How does a small protein hold on to a greasy patch that is ringed with charge? This site offered methionine and leucine side chains bordered by arginines, lysines and a few carboxylates, so a partner had to cover hydrocarbon while accommodating groups that would rather stay in water. The target was a 4Fe-4S Mo/W bis-MGD-type domain-containing protein from Bacillota, and its partner was a helical minibinder of 71 residues. Every structure and every shift in binding came from computation, with nothing measured.

Here was the target: MTCIVCPNGCRLTVTGTGENIQVEGALCKKGIDFAVNELTRPMRSLTSTVRTVFPDMPRLPVKTRGEIPKGNMLDAMKIIRRALVTERLKTGDVVIKDVFGTDIVATATM

And here was the starting binder: GEDDEVAEDIIIVIRNDDDISEKAKKAYVKMINSKRGRREVIKAYRKAEAKGLSSEAIYKIIIKVLKMLVQ

The two are predicted to dock like this:
């Protein structure tokens, strides 16, 4: 792969898997980080709110139960923005099922 | 509007991005909430969207734009 972090355009060779990833050809630490991120596909949790029909709590705080790929966080926000809670929920209840590999769950009781 | 919703989504993703320092997060959010900054971010978003780029690629472009704007 070619590093795009700086004008040098280092030609990177990456071998191994998991904890044993080796990066060759990088002239700087940023080139190594670039290669690792491209191969590991970083996972992140997401904390946000979902609209509700209830005047006393118009937005319900939510989080991912697990993690989602970092590259899907904007897509996840589109899904969360369009959701609507119509029932009273408890902390831990599923608000949205199966968003990029994890459920979105309530973090407050309403 | 829809552009404001997109800007708010980007802000939330930035806040949840562990690869961005807290200092940079504050600067990026302030820039997105400025008139010029929001216009430039949304312009870049729509241009990338029109090219059919993935949400991952669009986000990377937005971060590059924000880095340039806050210099």
């Amino acid at each position: 792969m070619t590093c795009i972090v700086c004008p040098n355009g280092c030609r990177l060779t990456v071998t191994g898997t998991g904890e044993n990833i080796q990066v060759e050809g990088a002239l700087c630490k940023k080139g190594i980080d670039f290669a690792v991120n491209e191969l590991t596909r970083p996972m992140r949790s997401l904390t946000s709110t979902v609209r509700t029909v209830f005047p006393d709590m118009p937005r319900l705080p939510v989080k991912t139960r697990g993690e989602i790929p970092k590259g899907n966080m904007l897509d996840a926000m589109k899904i969360i923005r369009r959701a609507l809670v119509t029932e009273r929920l408890k902390t831990g209840d599923v608000v949205i099922k199966d968003v990029f590999g994890t459920d979105i769950v309530a973090t407050a009781t309403m | 509007g829809e552009d404001d919703e997109v800007a708010e989504d980007i802000i939330i993703v930035i806040r949840n991005d562990d690869d961005i320092s807290e200092k940079a997060k504050k600067a990026y959010v302030k820039m997105i909430n400025s008139k010029r900054g929001r216009r430039e971010v949304i312009k870049a978003y729509r241009k990338a969207e029109a090219k059919g780029l993935s949400s991952e690629a669009i986000y990377k472009i937005i971060i590059k734009v924000l880095k340039m704007l806050v210099q």

At the outset, the binder's first helix laid Ile12, Val13 and Asn16 against the target's Leu46, Met73, Leu74 and Met77. At one end, binder Glu5 and Asp9 paired with target Arg81; at the other, an acidic loop met target Arg44 and Lys70. From the fourth helix, Ser55, Glu56 and Tyr59 reached the target's Asp75, Gly71 and Leu74, respectively. A script chose the edits, always applying them to the best binder so far, which I'll call the parent.

We began with I12V, in the first helix, where isoleucine had rested against target Met77. Under I12V, the predicted affinity moved upward, and this design became the parent. Valine kept the same partner with one carbon fewer. Perhaps the shorter branched side chain fitted more comfortably, although the contacts alone did not explain the gain.

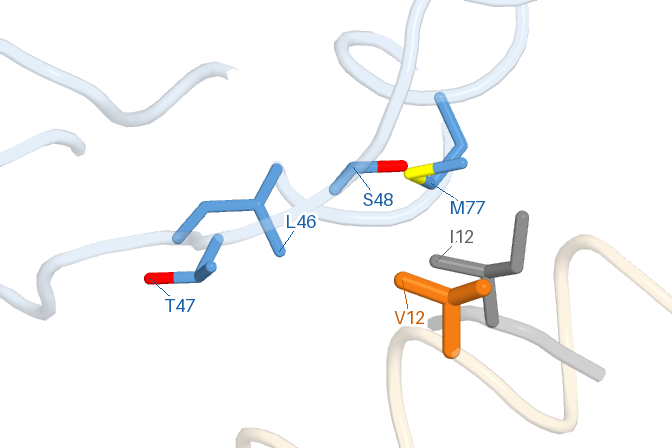
I12V beside target Leu46, Thr47, Ser48 and Met77, with the old side chain gray, the new one orange and target residues blue. Only one of the repeated predictions is pictured each time, with dashes for its possible hydrogen bonds; the text counts only contacts that most of the models share.

K26R changed a lysine in the second helix that had no lasting contact with the target. Predicted affinity for this variant stayed about the same, and the parent was kept. Arginine found no partner either, as one might expect when a positive charge replaces another away from the interface.

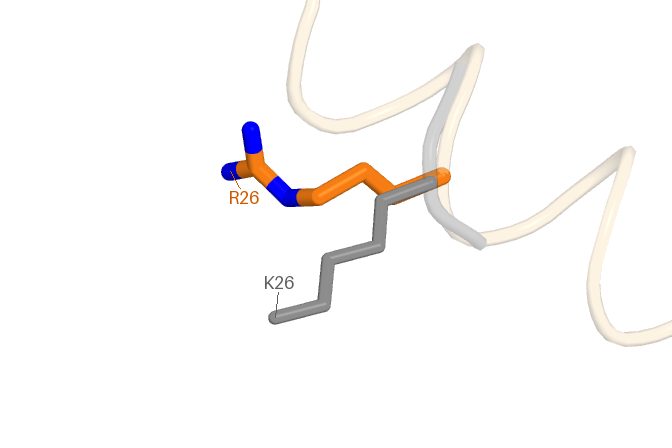
K26R, with no target residue near enough to be drawn.

Next came N16S/D19W. Binder Asn16 had leaned on target Leu46 and hydrogen-bonded to the backbone of target Thr47, while Asp19, in the binder's loop, had formed salt bridges with target Arg44 and Lys70. Carrying both edits, the modelled complex appeared far less stable than the parent's. The binder shifted, with serine only grazing the target and tryptophan lying against target Thr40. Losing either the hydrogen bond or the charge pairs could have been costly; this design could not separate them.

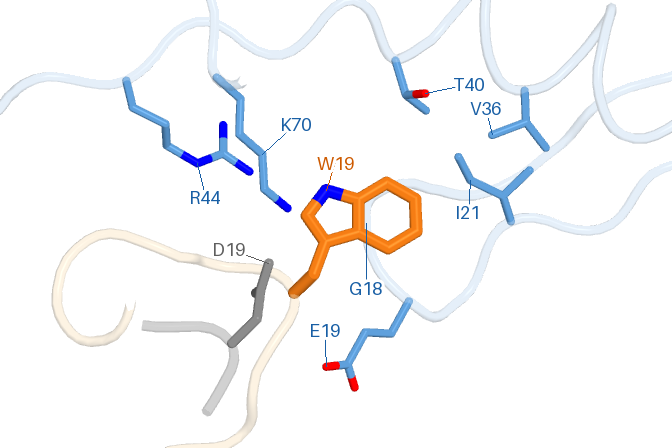
D19W, with target residues including Thr40, Arg44 and Lys70.

V13A/A57V altered a first-helix valine nestled against target Met73 and Leu74, and a fourth-helix alanine with no regular target partner. Taken together, the edits were predicted to disfavor binding strongly. Ala13 scarcely reached those two target residues, and Val57 gained no contact. Lost hydrophobic packing seemed the likely cause, though an effect of Val57 remained possible.

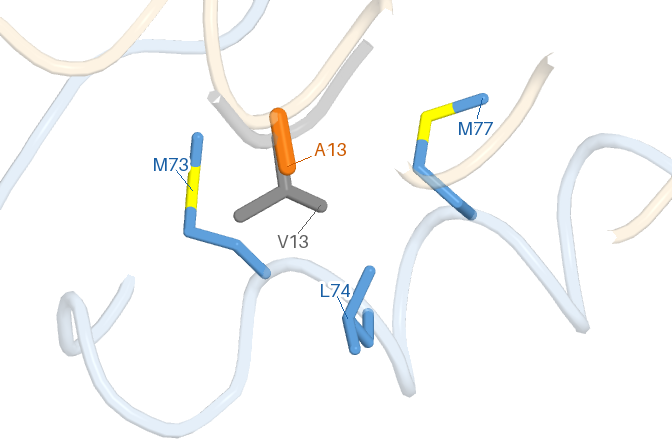
V13A beside target Met73, Leu74 and Met77.

In V12T/K60E, the old valine had touched target Met77, while the lysine, on the fourth helix, had no steady partner across the interface. Under this pair, the computed affinity hardly moved, and neither edit was kept. Threonine still met Met77, and Glu60 remained unengaged. Threonine has nearly the shape of valine, which suggested that shape mattered more at position 12 than a purely hydrocarbon surface.

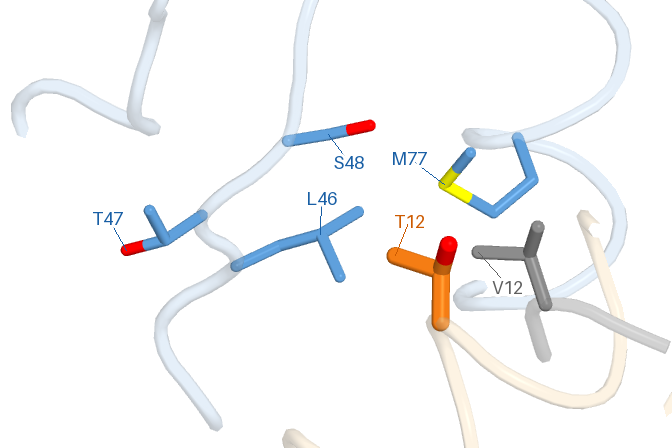
V12T beside target Leu46, Thr47, Ser48 and Met77.

G1S took us to the binder's amino terminus, where glycine had made no persistent target contact. Predicted affinity was essentially unchanged, so the parent stood. Serine made no contact either, its hydroxyl presumably left to the solvent.

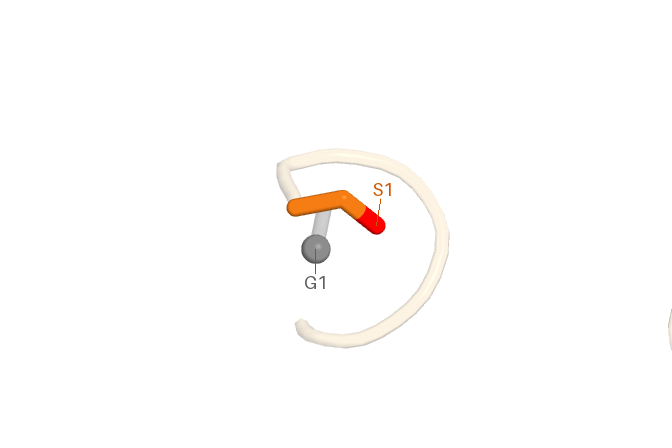
G1S, with no target residue within drawing distance.

V13F/K60L replaced the valine facing target Met73 and Leu74, along with the unpaired lysine on the fourth helix. Carrying these edits, the modelled complex appeared much less stable than the parent's. The binder could not be placed reliably, so there were no new contacts to read. A plausible explanation was that the phenyl ring demanded more room than valine's niche offered, though Leu60 might have contributed.

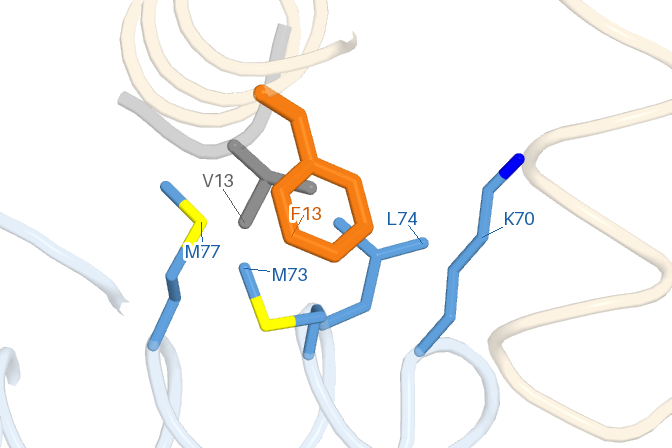
V13F beside target Lys70, Met73, Leu74 and Met77.

K64A removed a fourth-helix lysine that had no settled contact with the target. Taken on its own, it appeared neutral for predicted binding, and the edit was left behind. Alanine was equally unengaged. Elsewhere, binder Lys67 came close to target Lys30, an encounter between like charges that brought no evident net cost.

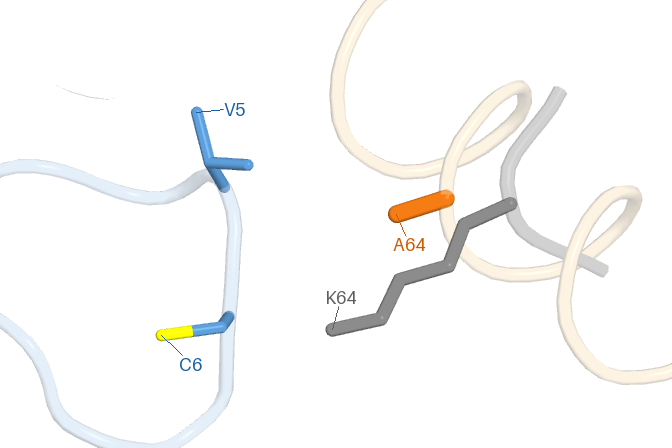
K64A near target Val5 and Cys6.

K64Q/K67A replaced both of those fourth-helix lysines, neither of which had held the target in the parent. Under these edits, the predicted affinity rose, and they gave us a new parent. The binder settled into a different position, with Ala67 just brushing target Pro7 and binder Gln64 still free. Removing positive charge near a site rich in lysine and arginine may have eased repulsion, but this design alone could not assign the credit.

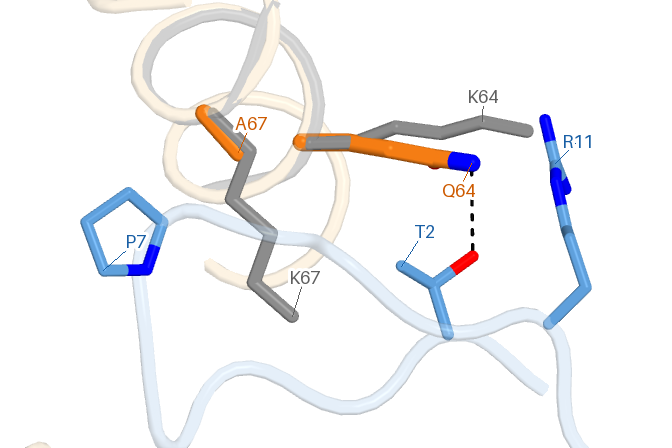
K64Q/K67A near target Thr2, Pro7 and Arg11, with the old binder laid onto the new pose.

D17A/A24F changed a loop aspartate that had paired with target Lys70, and a second-helix alanine without a target partner. Predicted affinity for this variant went down. Ala17 lost the salt bridge, while Phe24 lay against target Cys6 and Pro7, and binder Gln71 hydrogen-bonded to that proline's backbone. The added contacts apparently failed to repay the loss of the charge pair, or the new ring carried a cost of its own.

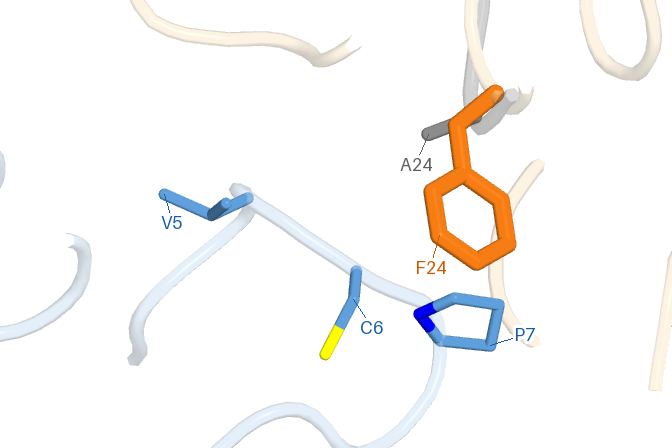
A24F beside target Val5, Cys6 and Pro7.

V13E/S55D put carboxylates at two interface positions. The valine had sat against target Met73 and Leu74; the fourth-helix serine, in this parent, had touched target Leu74 and hydrogen-bonded to target Asp75 and Lys78. With both edits, the modelled complex looked far less stable than the parent's, and no trustworthy binding arrangement emerged. Burying glutamate against hydrocarbon would mean stripping away its water, and the new aspartate could have repelled target Asp75. Either might have been enough.

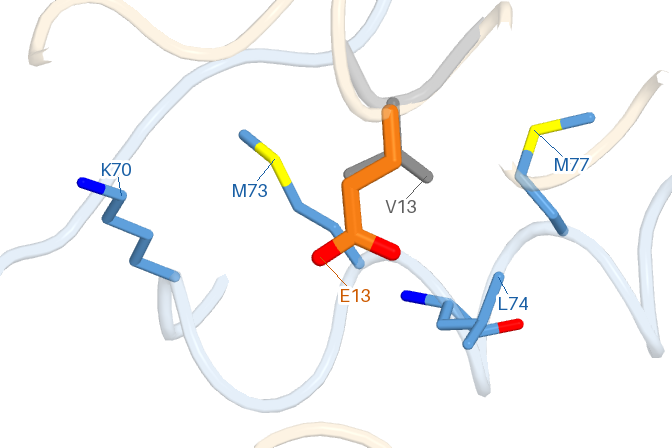
V13E near target Lys70, Met73, Leu74 and Met77, with the variant laid onto the earlier design's pose.

Q64K restored the original lysine in place of a glutamine that had no regular target partner. By itself, the edit appeared neutral for computed binding, and the parent kept its glutamine. Lysine stayed unengaged too. That pointed to K67A as the likelier source of the gain from K64Q/K67A.

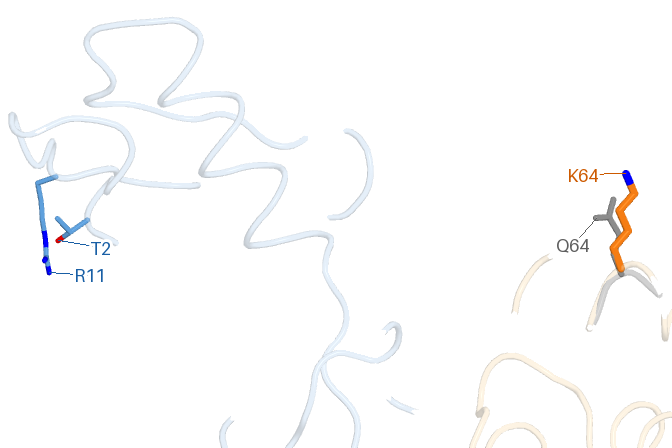
Q64K near target Thr2 and Arg11.

I42M/S55Y changed a third-helix isoleucine that had not engaged the target, and the serine that had met target Leu74, Asp75 and Lys78. Under this pair, the predicted affinity moved upward, and both edits passed into the new parent. Met42 made no lasting target contact, but Tyr55 lay across all three of serine's partners, trading hydrogen bonds for packing. At target Arg81, binder Glu8 gained a salt bridge while binder Glu5 exchanged its own for a backbone hydrogen bond, and binder Asn16 also reached target Met73. The broad aromatic face, covering leucine and the hydrocarbon stem of lysine, seemed the likelier contributor, although the two edits had arrived together.

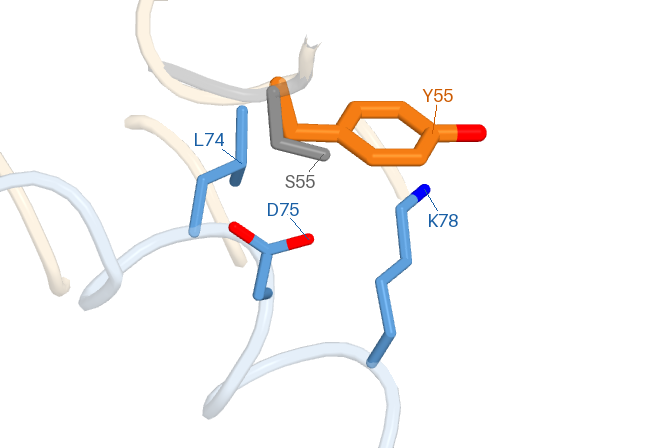
S55Y beside target Leu74, Asp75 and Lys78, with the old binder laid onto the new pose.

Y55S/K60E exchanged that tyrosine, spread over target Leu74, Asp75 and Lys78, and binder Lys60, which by now formed a salt bridge with target Glu38. Predicted affinity for this variant fell sharply. Serine offered just a hydrogen bond to target Asp75, and Glu60 only skimmed target Lys70. Binder Tyr45 lost a hydrogen bond to target Lys78, and the contacts at target Arg81 reverted to their earlier pattern. Lost aromatic packing and a reversed charge near Glu38 could both have mattered. Notice that K60E had been tolerated in an earlier design, when the lysine had no partner to lose.

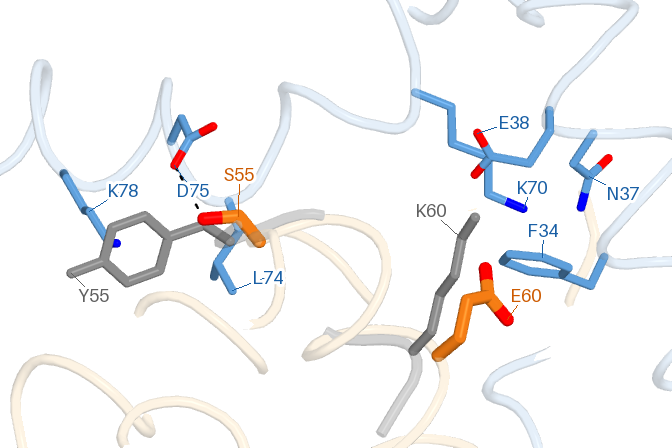
Y55S/K60E, with target residues including Glu38, Lys70, Leu74, Asp75 and Lys78.

E56Y/K60M stayed on the fourth helix. Binder Glu56 had rested on target Gly71 and paired with target Arg41, while lying near the like charge of target Glu38, the partner of binder Lys60. Carrying these edits, the modelled complex appeared much less stable than the parent's. Tyr56 hydrogen-bonded to target Asn37 and pressed against it, Glu38 and Gly71; Met60 found no partner, and binder Ala57 met target Ile4. Two salt bridges had gone, and the new packing seemed a poor substitute.

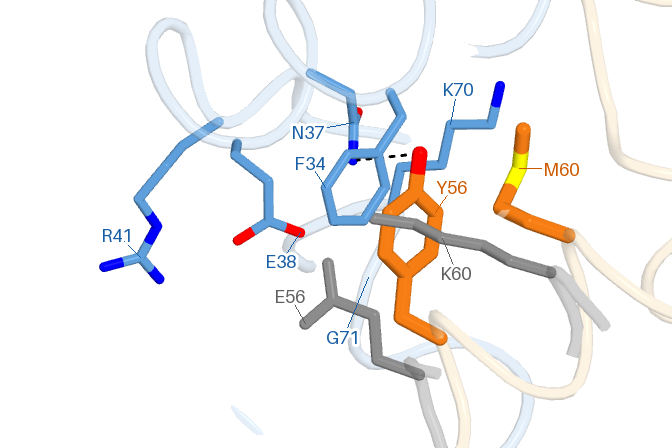
E56Y/K60M, with target residues including Asn37, Glu38, Arg41 and Gly71.

V12M/V13F enlarged two neighboring valines, the first of which had touched target Met77 and the second target Met73 and Leu74. Taken together, the edits were predicted to disfavor binding heavily. As with the earlier Phe13 design, the binder found no dependable position. Crowding by the ring was the common suspect, although phenylalanine had been accompanied by another edit both times.

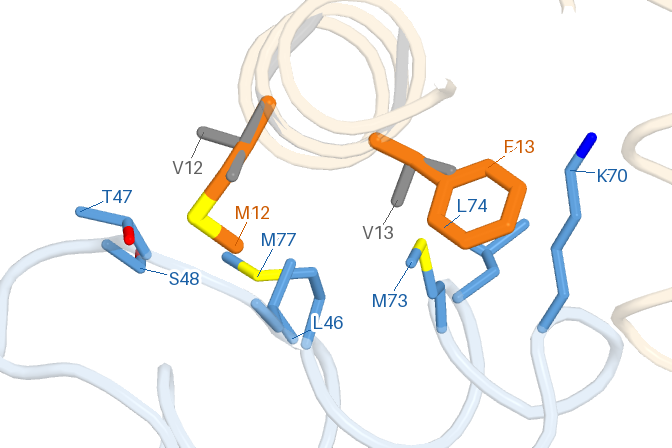
V12M/V13F near target Leu46, Met73, Leu74 and Met77, with the variant laid onto the earlier design's pose.

Q64K then came up again, in the parent bearing Tyr55, where the glutamine still had no target partner. Under Q64K, the computed affinity did not move appreciably, and glutamine stayed. Lysine again made no lasting contact, consistent with a position that contributed little to the interface.

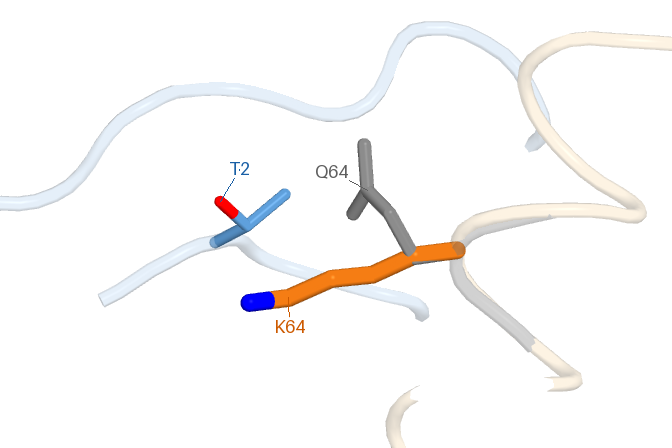
Q64K near target Thr2, with the old binder laid onto the new pose.

V13I added a single carbon to the valine lying against target Met73 and Leu74. Predicted affinity for this variant dropped steeply. Isoleucine kept both partners and even reached target Met77, but binder Asp9 no longer packed against target Arg81, nor binder Asn16 against target Met73. The extra bulk may have wedged the first helix away from its neighboring contacts. Here a lone edit showed how little latitude the predictions allowed at position 13.

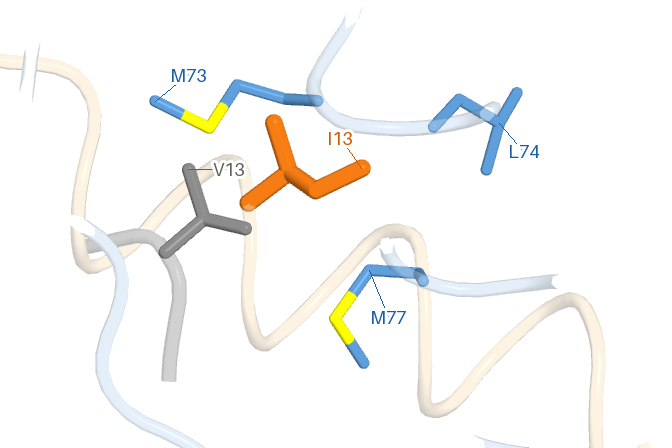
V13I beside target Met73, Leu74 and Met77.

V13I/I63Y combined that edit, at the valine facing target Met73 and Leu74, with a change to a fourth-helix isoleucine that had no regular target contact. Carrying the pair, the modelled complex appeared far less stable than the parent's. Ile13 again added target Met77. Binder Tyr63 and Ile20 met target Ile4, and binder Ser21 formed a hydrogen bond with target Val5, backbone to backbone. Meanwhile, binder Asn16 traded packing against target Met73 for target Thr47, and binder Asp18 lost both its packing and its salt bridge with target Arg44. The peripheral gains apparently could not make up for isoleucine at the center.

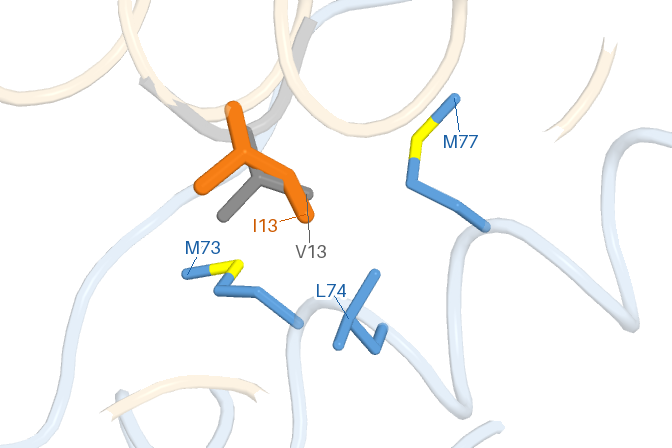
V13I beside target Met73, Leu74 and Met77, with the old binder laid onto the new pose.

The best design overall was therefore the one that emerged from I42M/S55Y, carrying I12V/I42M/S55Y/K64Q/K67A relative to the start. It was predicted to bind far better than the starting binder, and its interface was modelled with confidence.

Here was its sequence: GEDDEVAEDIIVVIRNDDDISEKAKKAYVKMINSKRGRREVMKAYRKAEAKGLSYEAIYKIIIQVLAMLVQ

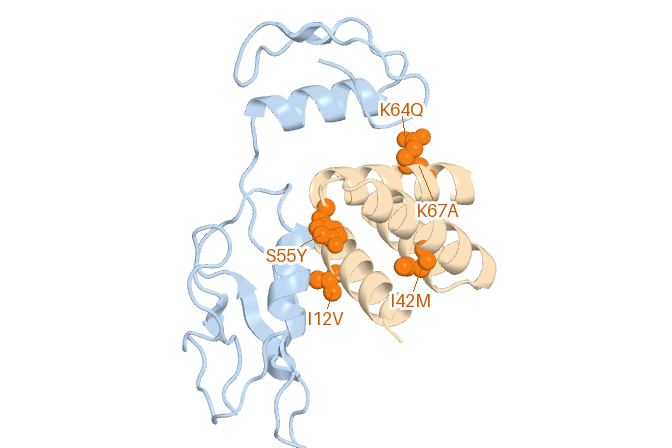
The whole final complex, with the target pale blue, the binder pale orange and the side chains that differ from the start as orange spheres.

So what did this target want from a binder? At the center, the predictions favored small branched side chains on the first helix. Position 13, against target Met73 and Leu74, called for valine: every design with alanine, isoleucine, phenylalanine or glutamate there fared far worse, though only isoleucine was tried alone. Position 12, against target Met77, preferred valine to isoleucine and seemed to accept threonine. Beside them, the favored binder kept Asn16 hydrogen-bonded to the backbone of target Thr47, and placed an aromatic residue at position 55 over target Leu74, Asp75 and Lys78.

Around the rim, the predictions favored complementary charges: binder Glu8 and Asp9 at target Arg81, the binder's aspartates at 17 to 19 at target Arg44 and Lys70, binder Glu56 at target Arg41, and binder Lys60 at target Glu38. Alanine seemed preferable to lysine at binder position 67, while the edits tried at 1, 26 and 64 mattered little. What the predictions advised against was changing the size or charge of position 13, and giving up those salt bridges in exchange for extra packing at the edge.